# Fitting a minibinder to a perlucin-like protein

An exposed patch of aromatic and aliphatic side chains is an awkward thing to bind. Covering it frees water, but oily contacts offer little sense of direction, and the charged groups around it need partners if they lose their solvent. That is the problem posed by this perlucin-like protein from the Veneridae clams, and the candidate is a 64-residue minibinder with two helices joined by a loop.

Target sequence (possibly a single domain): MNRLACIIFQLIGLTYCTDCPDGWFAFEGSCYLIGSHAMHFTEAESYCRQHGGNLVHVETRTEDLFLKGFIHTHLAGKDYWIGMTDETIEGVWRWYGTGTNVRFTDWAPTEPQDNGHGEDCAVFHHPNYQWADVPCASNRIPFCEKKVGGGELVSVIG

Starting binder: QGLSEEEKQQLSQLQFQLFQLMFKAFMQQLEENGEDDMSDDDVLKAFDIFREEHKEEFEEALAQ

Structure prediction before any mutation:
Amino acid sequence: MNRLACIIFQLIGLTYCTDCPDGWFAFEGSCYLIGSHAMHFTEAESYCRQHGGNLVHVETRTEDLFLKGFIHTHLAGKDYWIGMTDETIEGVWRWYGTGTNVRFTDWAPTEPQDNGHGEDCAVFHHPNYQWADVPCASNRIPFCEKKVGGGELVSVIG
Amino acid sequence: QGLSEEEKQQLSQLQFQLFQLMFKAFMQQLEENGEDDMSDDDVLKAFDIFREEHKEEFEEALAQ
């Protein structure tokens, strides 16, 4: 199915070809996979790693708009893990696994709420899917990401 | 009567591809119009309208 995606990208003036594994969905140099069952944060990260990725790192407003828009439209009613925690230093959110500094956030108006009740992890939170902090031991659905081939622009296939 | 697990997965991929293609077209349109001051809510509401207005065009493009 990947070749159909390349052709359609020409119609919107974007030259981009992606090779996502079966079951993964492509957007702007990344592939995404949504888990079928809710689980704890660390289990969700392990799930994503077993599939060759990690819990999603939302790095730009455009990526955030796409993901929360898609969740709101097609996956509403549940929360989804974002690969971000503040467990090392309270109030300092970092991307899990890579240690990359968080530069972009989309916290809901009253979030994060540091209730002082253990580790906090981030989710896309229903119903508008801005971000919220929840206990890492709660059960949310994994939302996985992997970078595809370093995001190369390979060719226009026409 | 019910869809198999494979058919459900294929439908999900098509829905994601359709949403992705519409989103990229919509965001390109916003950029060309110089609309960089919209809130996220306003962007997503406008995208909902865009999707309804162009739904058949993109569905036909995916089906070839």
């Amino acid at each position: 199915m990947n070749r159909l995606a390349c052709i359609i990208f020409q119609l919107i003036g974007l030259t981009y070809c992606t090779d996502c594994p079966d079951g993964w969905f492509a957007f702007e140099g990344s592939c995404y996979l949504i888990g079928s069952h809710a689980m704890h944060f660390t289990e969700a990260e392990s799930y994503c790693r077993q599939h060759g990725g990690n819990l999603v790192h939302v790095e730009t407003r455009t990526e955030d708009l796409f993901l929360k828009g898609f969740i709101h439209t097609h996956l509403a009613g549940k929360d989804y893990w974002i690969g971000m925690t503040d467990e090392t230093i309270e109030g300092v959110w970092r991307w899990y696994g890579t240690g990359t500094n968080v530069r972009f956030t989309d916290w809901a108006p009253t979030e994060p709420q540091d209730n002082g009740h253990g580790e906090d992890c981030a989710v896309f939170h229903h119903p508008n899917y801005q971000w919220a902090d929840v206990p890492c031991a709660s059960n949310r659905i994994p939302f996985c990401e992997k970078k595809v081939g370093g995001g190369e622009l390979v060719s226009v296939i026409g | 009567q019910g869809l198999s697990e494979e058919e459900k997965q294929q439908l999900s991929q098509l829905q994601f591809q359709l949403f992705q293609l519409m989103f990229k077209a919509f965001m390109q349109q916003l950029e060309e119009n110089g609309e960089d001051d919209m809130s996220d809510d306003d962007v997503l509401k406008a995208f909902d309208i865009f999707r309804e207005e162009h739904k058949e065009e993109f569905e036909e493009a995916l089906a070839q």

All structures here are computer models, and every effect on binding is predicted from them, not measured. A script chooses the changes and applies each set to the running best. Residues belong to the binder unless identified as the target's.

## Design 1: S12I+F19L+Q28F+D40A

F19 rests against target F66, G69, F70, T73 and H74, D40 forms salt bridges with target R61 and K68, and S12 and Q28 only graze the surface. What happens when all four take new nonpolar side chains?

Result: A large predicted loss, with no reliable placement of the binder. Giving up the ring or the salt bridges could be responsible, but neither is tested alone.

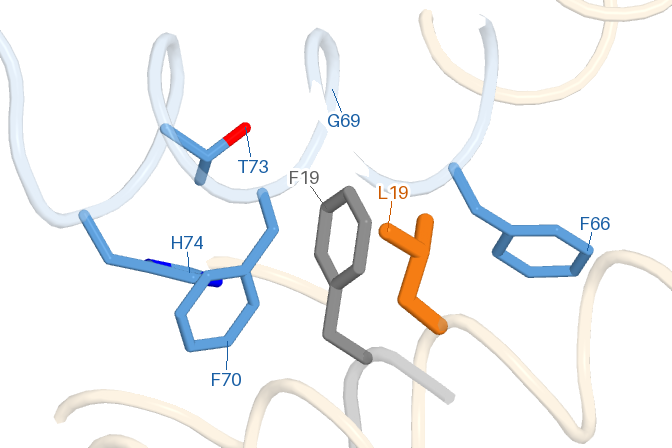
F19L near target F66, G69, F70, T73 and H74, with the old side chain gray, the new one orange and target residues blue. Throughout, dashed lines are the polar contacts of just the one model drawn; the text goes by what most predictions agree on, which may be fewer bonds.

## Design 2: D37G+V43I

Loop residue D37 has no lasting partner, while V43 in the second helix touches target L65. Does an extra carbon there matter?

Result: The ranking is about the same, so the starting binder stays. I43 still meets target L65, suggesting that either branched side chain serves.

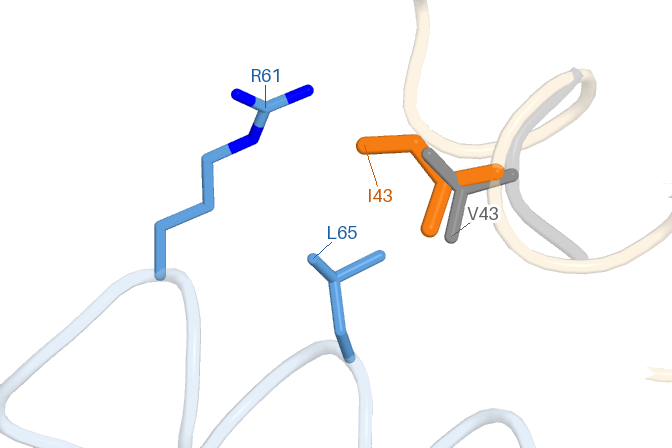
V43I beside target R61 and L65.

## Design 3: L11K+S12K+L14F+S39P

In the first helix, L11 and L14 make no steady contact and S12 brushes target F25. In the loop, S39 brushes target R61. How do changes at these margins fare?

Result: They are expected to enhance affinity, and all four enter the running best. None of the new side chains makes substantial contact, but the backbone of D36 gains a hydrogen bond to target R61, while a few hydrophobic contacts lapse. Proline may steady the loop, though the credit cannot be divided.

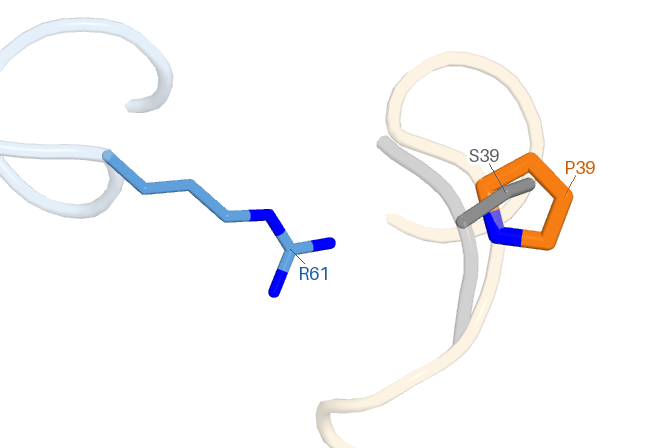
S39P next to target R61.

## Design 4: D40E+Q64N

D40 pairs with target R61 and K68, close to the acidic target residues D64 and D106. Terminal Q64 is now free of steady contact. Is a longer acid equivalent?

Result: This design ranks far worse. E40 keeps both salt bridges, so the contacts do not explain the drop. Its longer reach may fit poorly among the mixed charges.

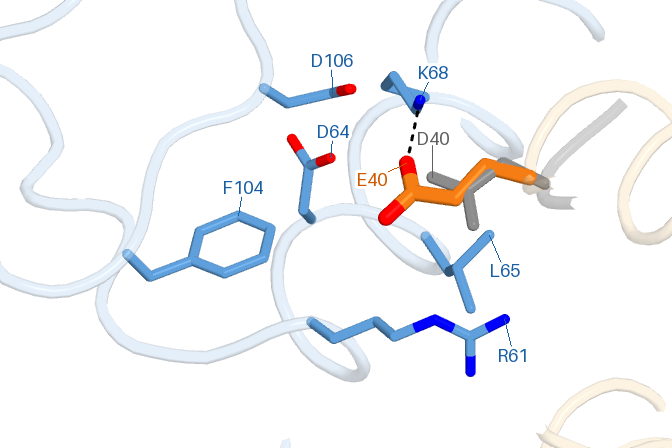
D40E among target R61, D64, L65, K68, F104 and D106.

## Design 5: Q9M+M38K+D48N+Q64E

M38 hydrogen-bonds to target R61 through its backbone. Q9 skims target D22 and G23, D48 skims target H72, and Q64 has no partner. What does rearranging these peripheral charges do?

Result: It is expected to reduce affinity. K38 keeps the backbone bond, M9 has no steady contact, and N48 grazes target T73. No clear cause emerges.

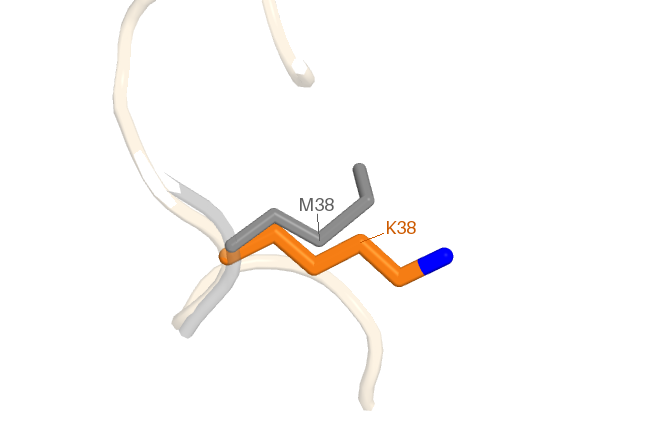
M38K, with no target residue close enough to draw.

## Design 6: K24Q+P39R

K24 lightly touches target F27, as P39 does target R61. Does it matter where the positive charge sits?

Result: There is no appreciable predicted change, and the running best stands. Both light contacts persist, and F16 and F19 pick up target H74. Proline at 39 therefore seems dispensable.

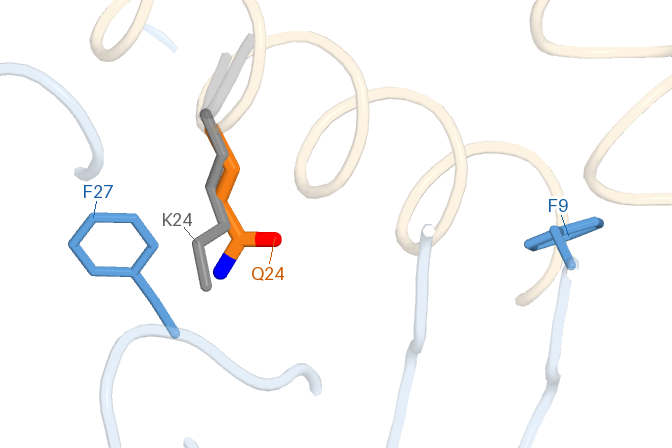
K24Q near target F9 and F27.

## Design 7: F19R+L44F

F19 covers target F66, G69, F70 and T73, and L44 lies against target L65 and K68. Can the binder trade a ring at one site for a ring at the other?

Result: A large loss is predicted. R19 only skims target T73 and H74. F44 additionally reaches target G69, but V43 loses target L65. Arginine is probably a poor cover for the aromatic patch, although F44 may share the blame.

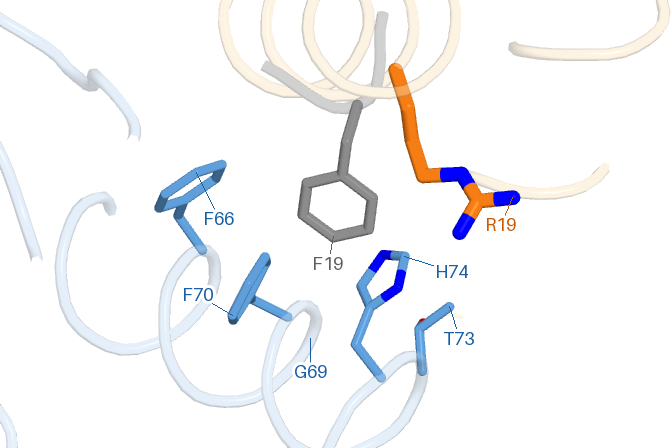
F19R beside target F66, G69, F70, T73 and H74.

## Design 8: F16T+Q17N

F16 sits against target F25 and F70, while Q17 has no steady partner. How does a small polar residue compare with this ring?

Result: The two designs rank about level, and neither change is kept. T16 touches the same target rings, suggesting that position 16 need not be aromatic.

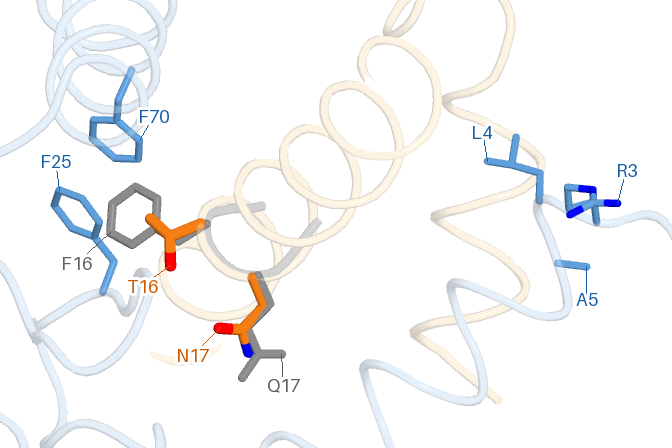
F16T and Q17N with target R3, L4, A5, F25 and F70.

## Design 9: F16D+Q20R

F16 again starts against target F25 and F70. One helical turn along, Q20 contacts target A26, F27 and F66. What do two charges do here?

Result: A predicted gain, and both changes join the running best. The binder shifts, with D16 still touching both target rings. R20 keeps glutamine's contacts, adds target T18, and hydrogen-bonds to the backbone of target T15 and A26. Arginine plausibly suits this spot because its stem can lie along rings while its tip reaches backbone carbonyls, though the pair is tested together.

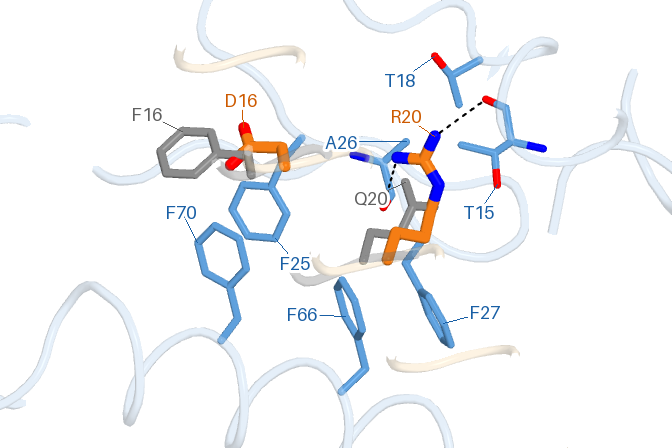
Q20R and F16D with target T15, T18, F25, A26, F27, F66 and F70.

## Design 10: L21F+F23Y+E32L+L44M

F23 nestles among target F27, T62, L65 and F66. L21 touches target L11, E32 forms a salt bridge with target R3, and L44 meets target L65 and K68. How does the interface respond to reshaping all four?

Result: It ranks far worse. Y23 keeps its neighbors and adds hydrogen bonds to the backbone of target T62 and F66, but the binder shifts, F21 moves to target Y16, and the bridge to target R3 disappears. The new bonds may not repay the disturbance.

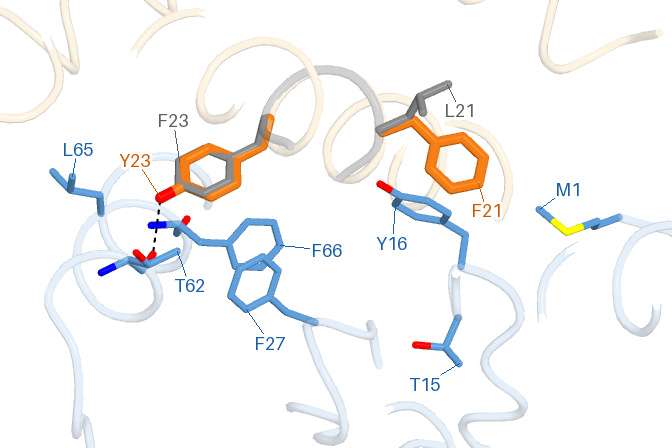
F23Y and L21F with target M1, T15, Y16, F27, T62, L65 and F66.

## Design 11: E32D+D40S

E32 pairs with target R3, and D40 with target R61 and K68. What follows from shortening one acid and neutralizing the other?

Result: The pair is expected to reduce affinity. In a shifted pose, D32 loses its partner and S40 hydrogen-bonds to target K68 and D106. These bonds may only partly replace the salt bridges.

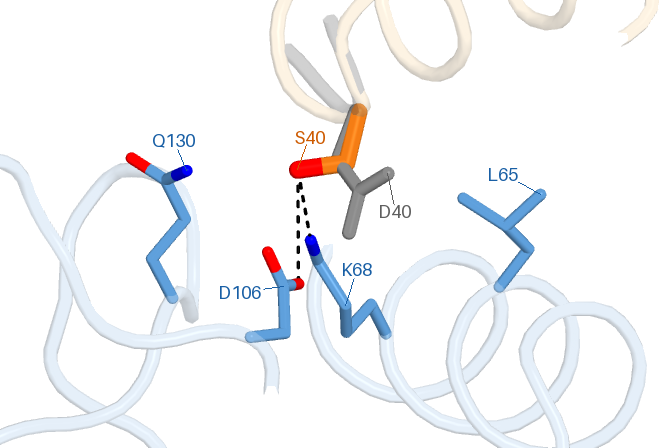
D40S near target L65, K68, D106 and Q130, with the old binder laid onto the new pose.

## Design 12: D16A+F19N

D16 touches target F25 and F70, and F19 spans target F66, G69, F70 and T73. Will smaller side chains do the same work?

Result: The predicted loss is large. A16 has no steady contact, N19 only grazes target F66, and R20 loses target T18 and F27. The aromatic patch is probably left poorly covered.

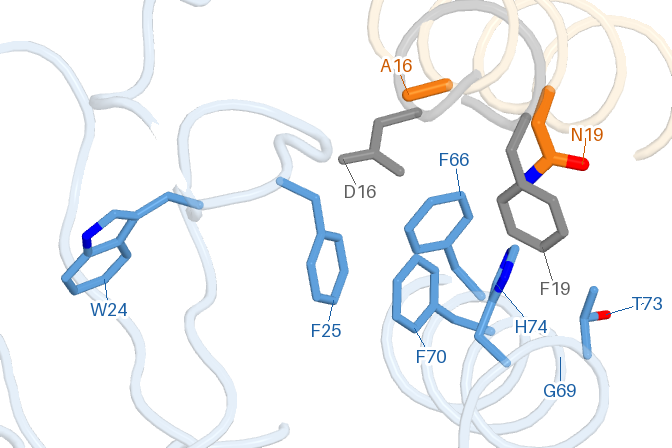
F19N and D16A with target W24, F25, F66, G69, F70, T73 and H74.

## Design 13: F23M+D41K+R51Y+L62A

F23 occupies the site around target F27 and F66, and R51 hydrogen-bonds to target T73. D41 brushes target N128, while L62 has no steady contact. Can flexible methionine stand in for the ring in this combination?

Result: The design ranks far worse and has no trustworthy pose. Methionine may lack the broad, flat face the site suits, but the other changes cloud that inference.

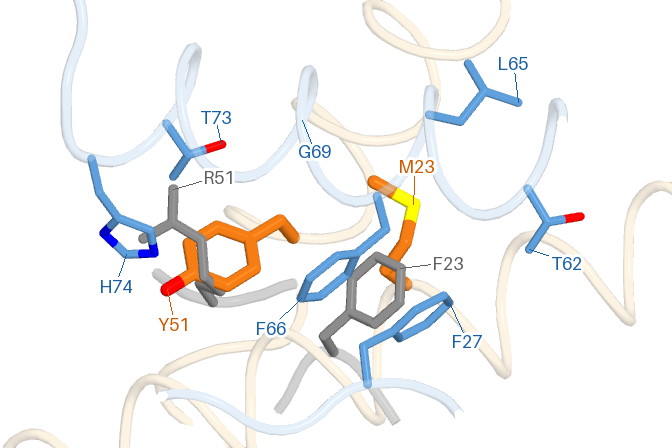
F23M and R51Y with target F27, T62, L65, F66, G69, T73 and H74.

## Design 14: F23Y+M27S+F50M+F58T

F23 and M27 both touch target L65. In the second helix, F50 and F58 meet target L4, and F58 also meets target I8. What is the effect of a more polar, less aromatic set?

Result: It is expected to reduce affinity sharply, and the binder's position becomes uncertain. Hydrophobic surface is removed in two regions, which might also loosen the binder's own core.

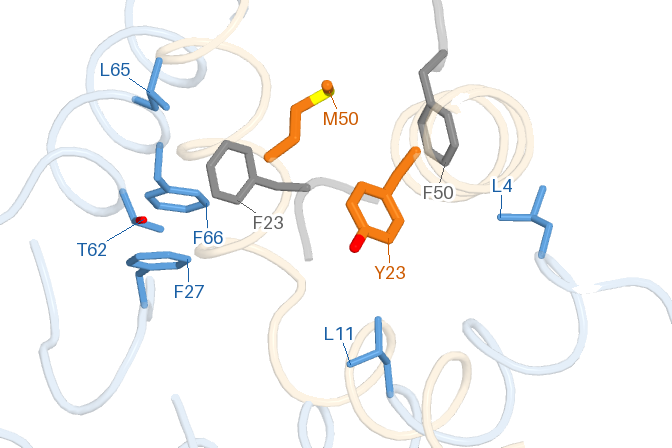
F23Y and F50M with target L4, L11, F27, T62, L65 and F66, the variant laid onto the earlier pose.

## Design 15: F23M+A25L+Q28L+H54M

F23 lies against target F27, T62, L65 and F66. A25 grazes target I7 and L11, Q28 touches target I7, and H54 touches target L4. How does methionine at 23 fare alongside oilier side chains at these sites?

Result: Another large predicted loss, without a dependable pose. F23M is shared with design 13, which makes it a suspect without isolating it.

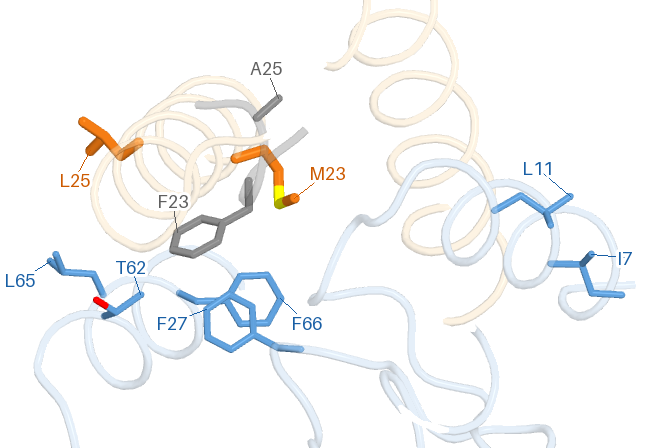
F23M and A25L with target I7, L11, F27, T62, L65 and F66.

## Design 16: R20L+E32R

R20 bonds to the backbone of target T15 and A26, and E32 pairs with target R3. How much do these polar links count?

Result: The ranking is essentially unchanged, and the running best stays. The binder shifts and both links vanish, but L20 still contacts target A26, F27 and F66. This tempers the reading of design 9: nonpolar coverage may be enough at 20, and the bridge from E32 looks optional.

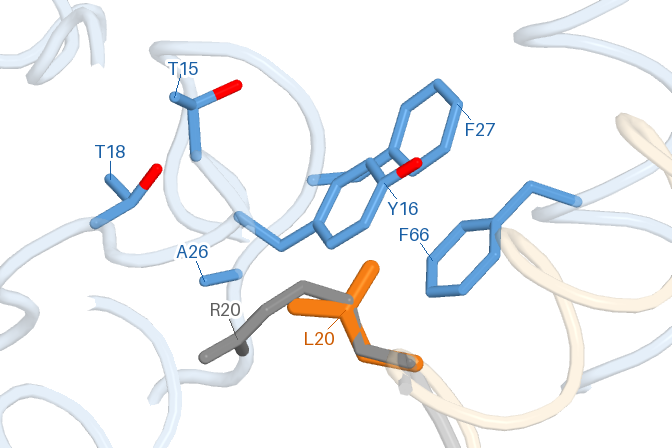
R20L among target T15, Y16, T18, A26, F27 and F66.

## Design 17: F23W+L44K

F23 and L44 share target L65, with F23 also meeting target F27, T62 and F66, and L44 meeting target K68. What do a larger ring and a positive charge bring?

Result: The design ranks far worse, and the model cannot place it with confidence. Tryptophan may be too bulky, or K44 may be repelled by target K68.

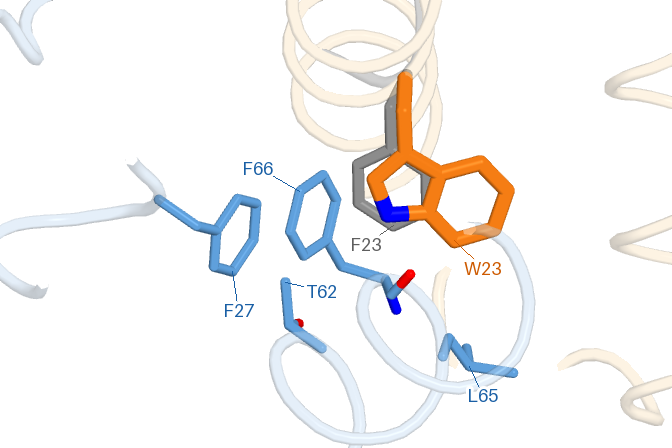
F23W beside target F27, T62, L65 and F66.

## Design 18: F19N+M38I

F19 covers target F66, G69, F70 and T73, while the backbone of M38 bonds to target R61. How does asparagine fare with D16 left in place?

Result: A large loss is predicted. I38 keeps the backbone bond, but N19 scarcely reaches target F66, and the shifted binder loses D16's contacts with target F25 and F70. Together with design 12, this points toward the missing ring.

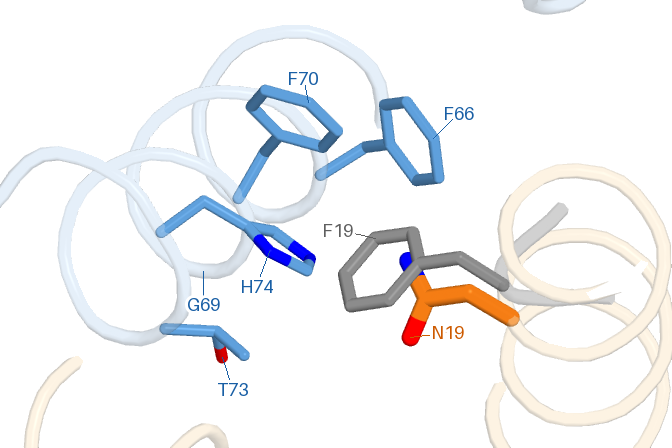
F19N beside target F66, G69, F70, T73 and H74.

## The overall best

Design 9 finishes as the best, carrying L11K+S12K+L14F+F16D+Q20R+S39P. It ranks far better than the start, and its interface is modelled with confidence.

Final binder: QGLSEEEKQQKKQFQDQLFRLMFKAFMQQLEENGEDDMPDDDVLKAFDIFREEHKEEFEEALAQ

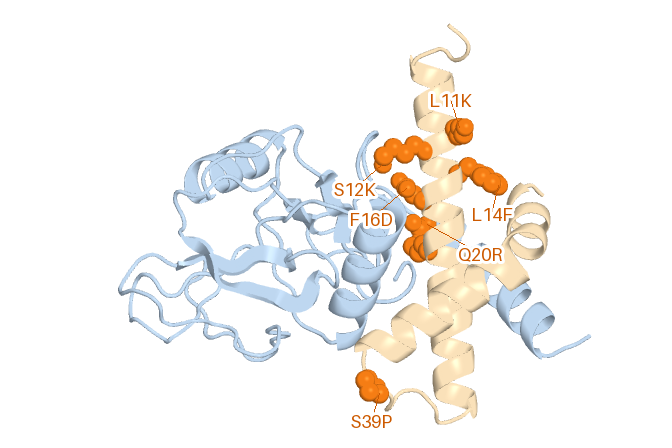
The final complex, with the target pale blue, the binder pale orange and side chains that differ from the start as orange spheres.

## What this target wants

The predictions favor phenylalanine at binder positions 19 and 23, covering the surface formed by target F27, L65, F66 and F70. Every design replacing either ranks far worse, though always with other changes present. Position 16 accepts small polar residues, and position 20 suits arginine or leucine lying along target A26, F27 and F66.

Nearby, the models favor aspartate at 40 between target R61 and K68, valine or isoleucine at 43, and leucine at 44 against target L65. Loop backbone at 36 and 38 also bonds to target R61. F50 and F58 cover target L4 and I8, though their individual worth is untested.

The predictions argue against smaller or polar residues at 19, reshaping the ring at 23, and lengthening or neutralizing the acid at 40. They leave more freedom at 24, 32 and 39.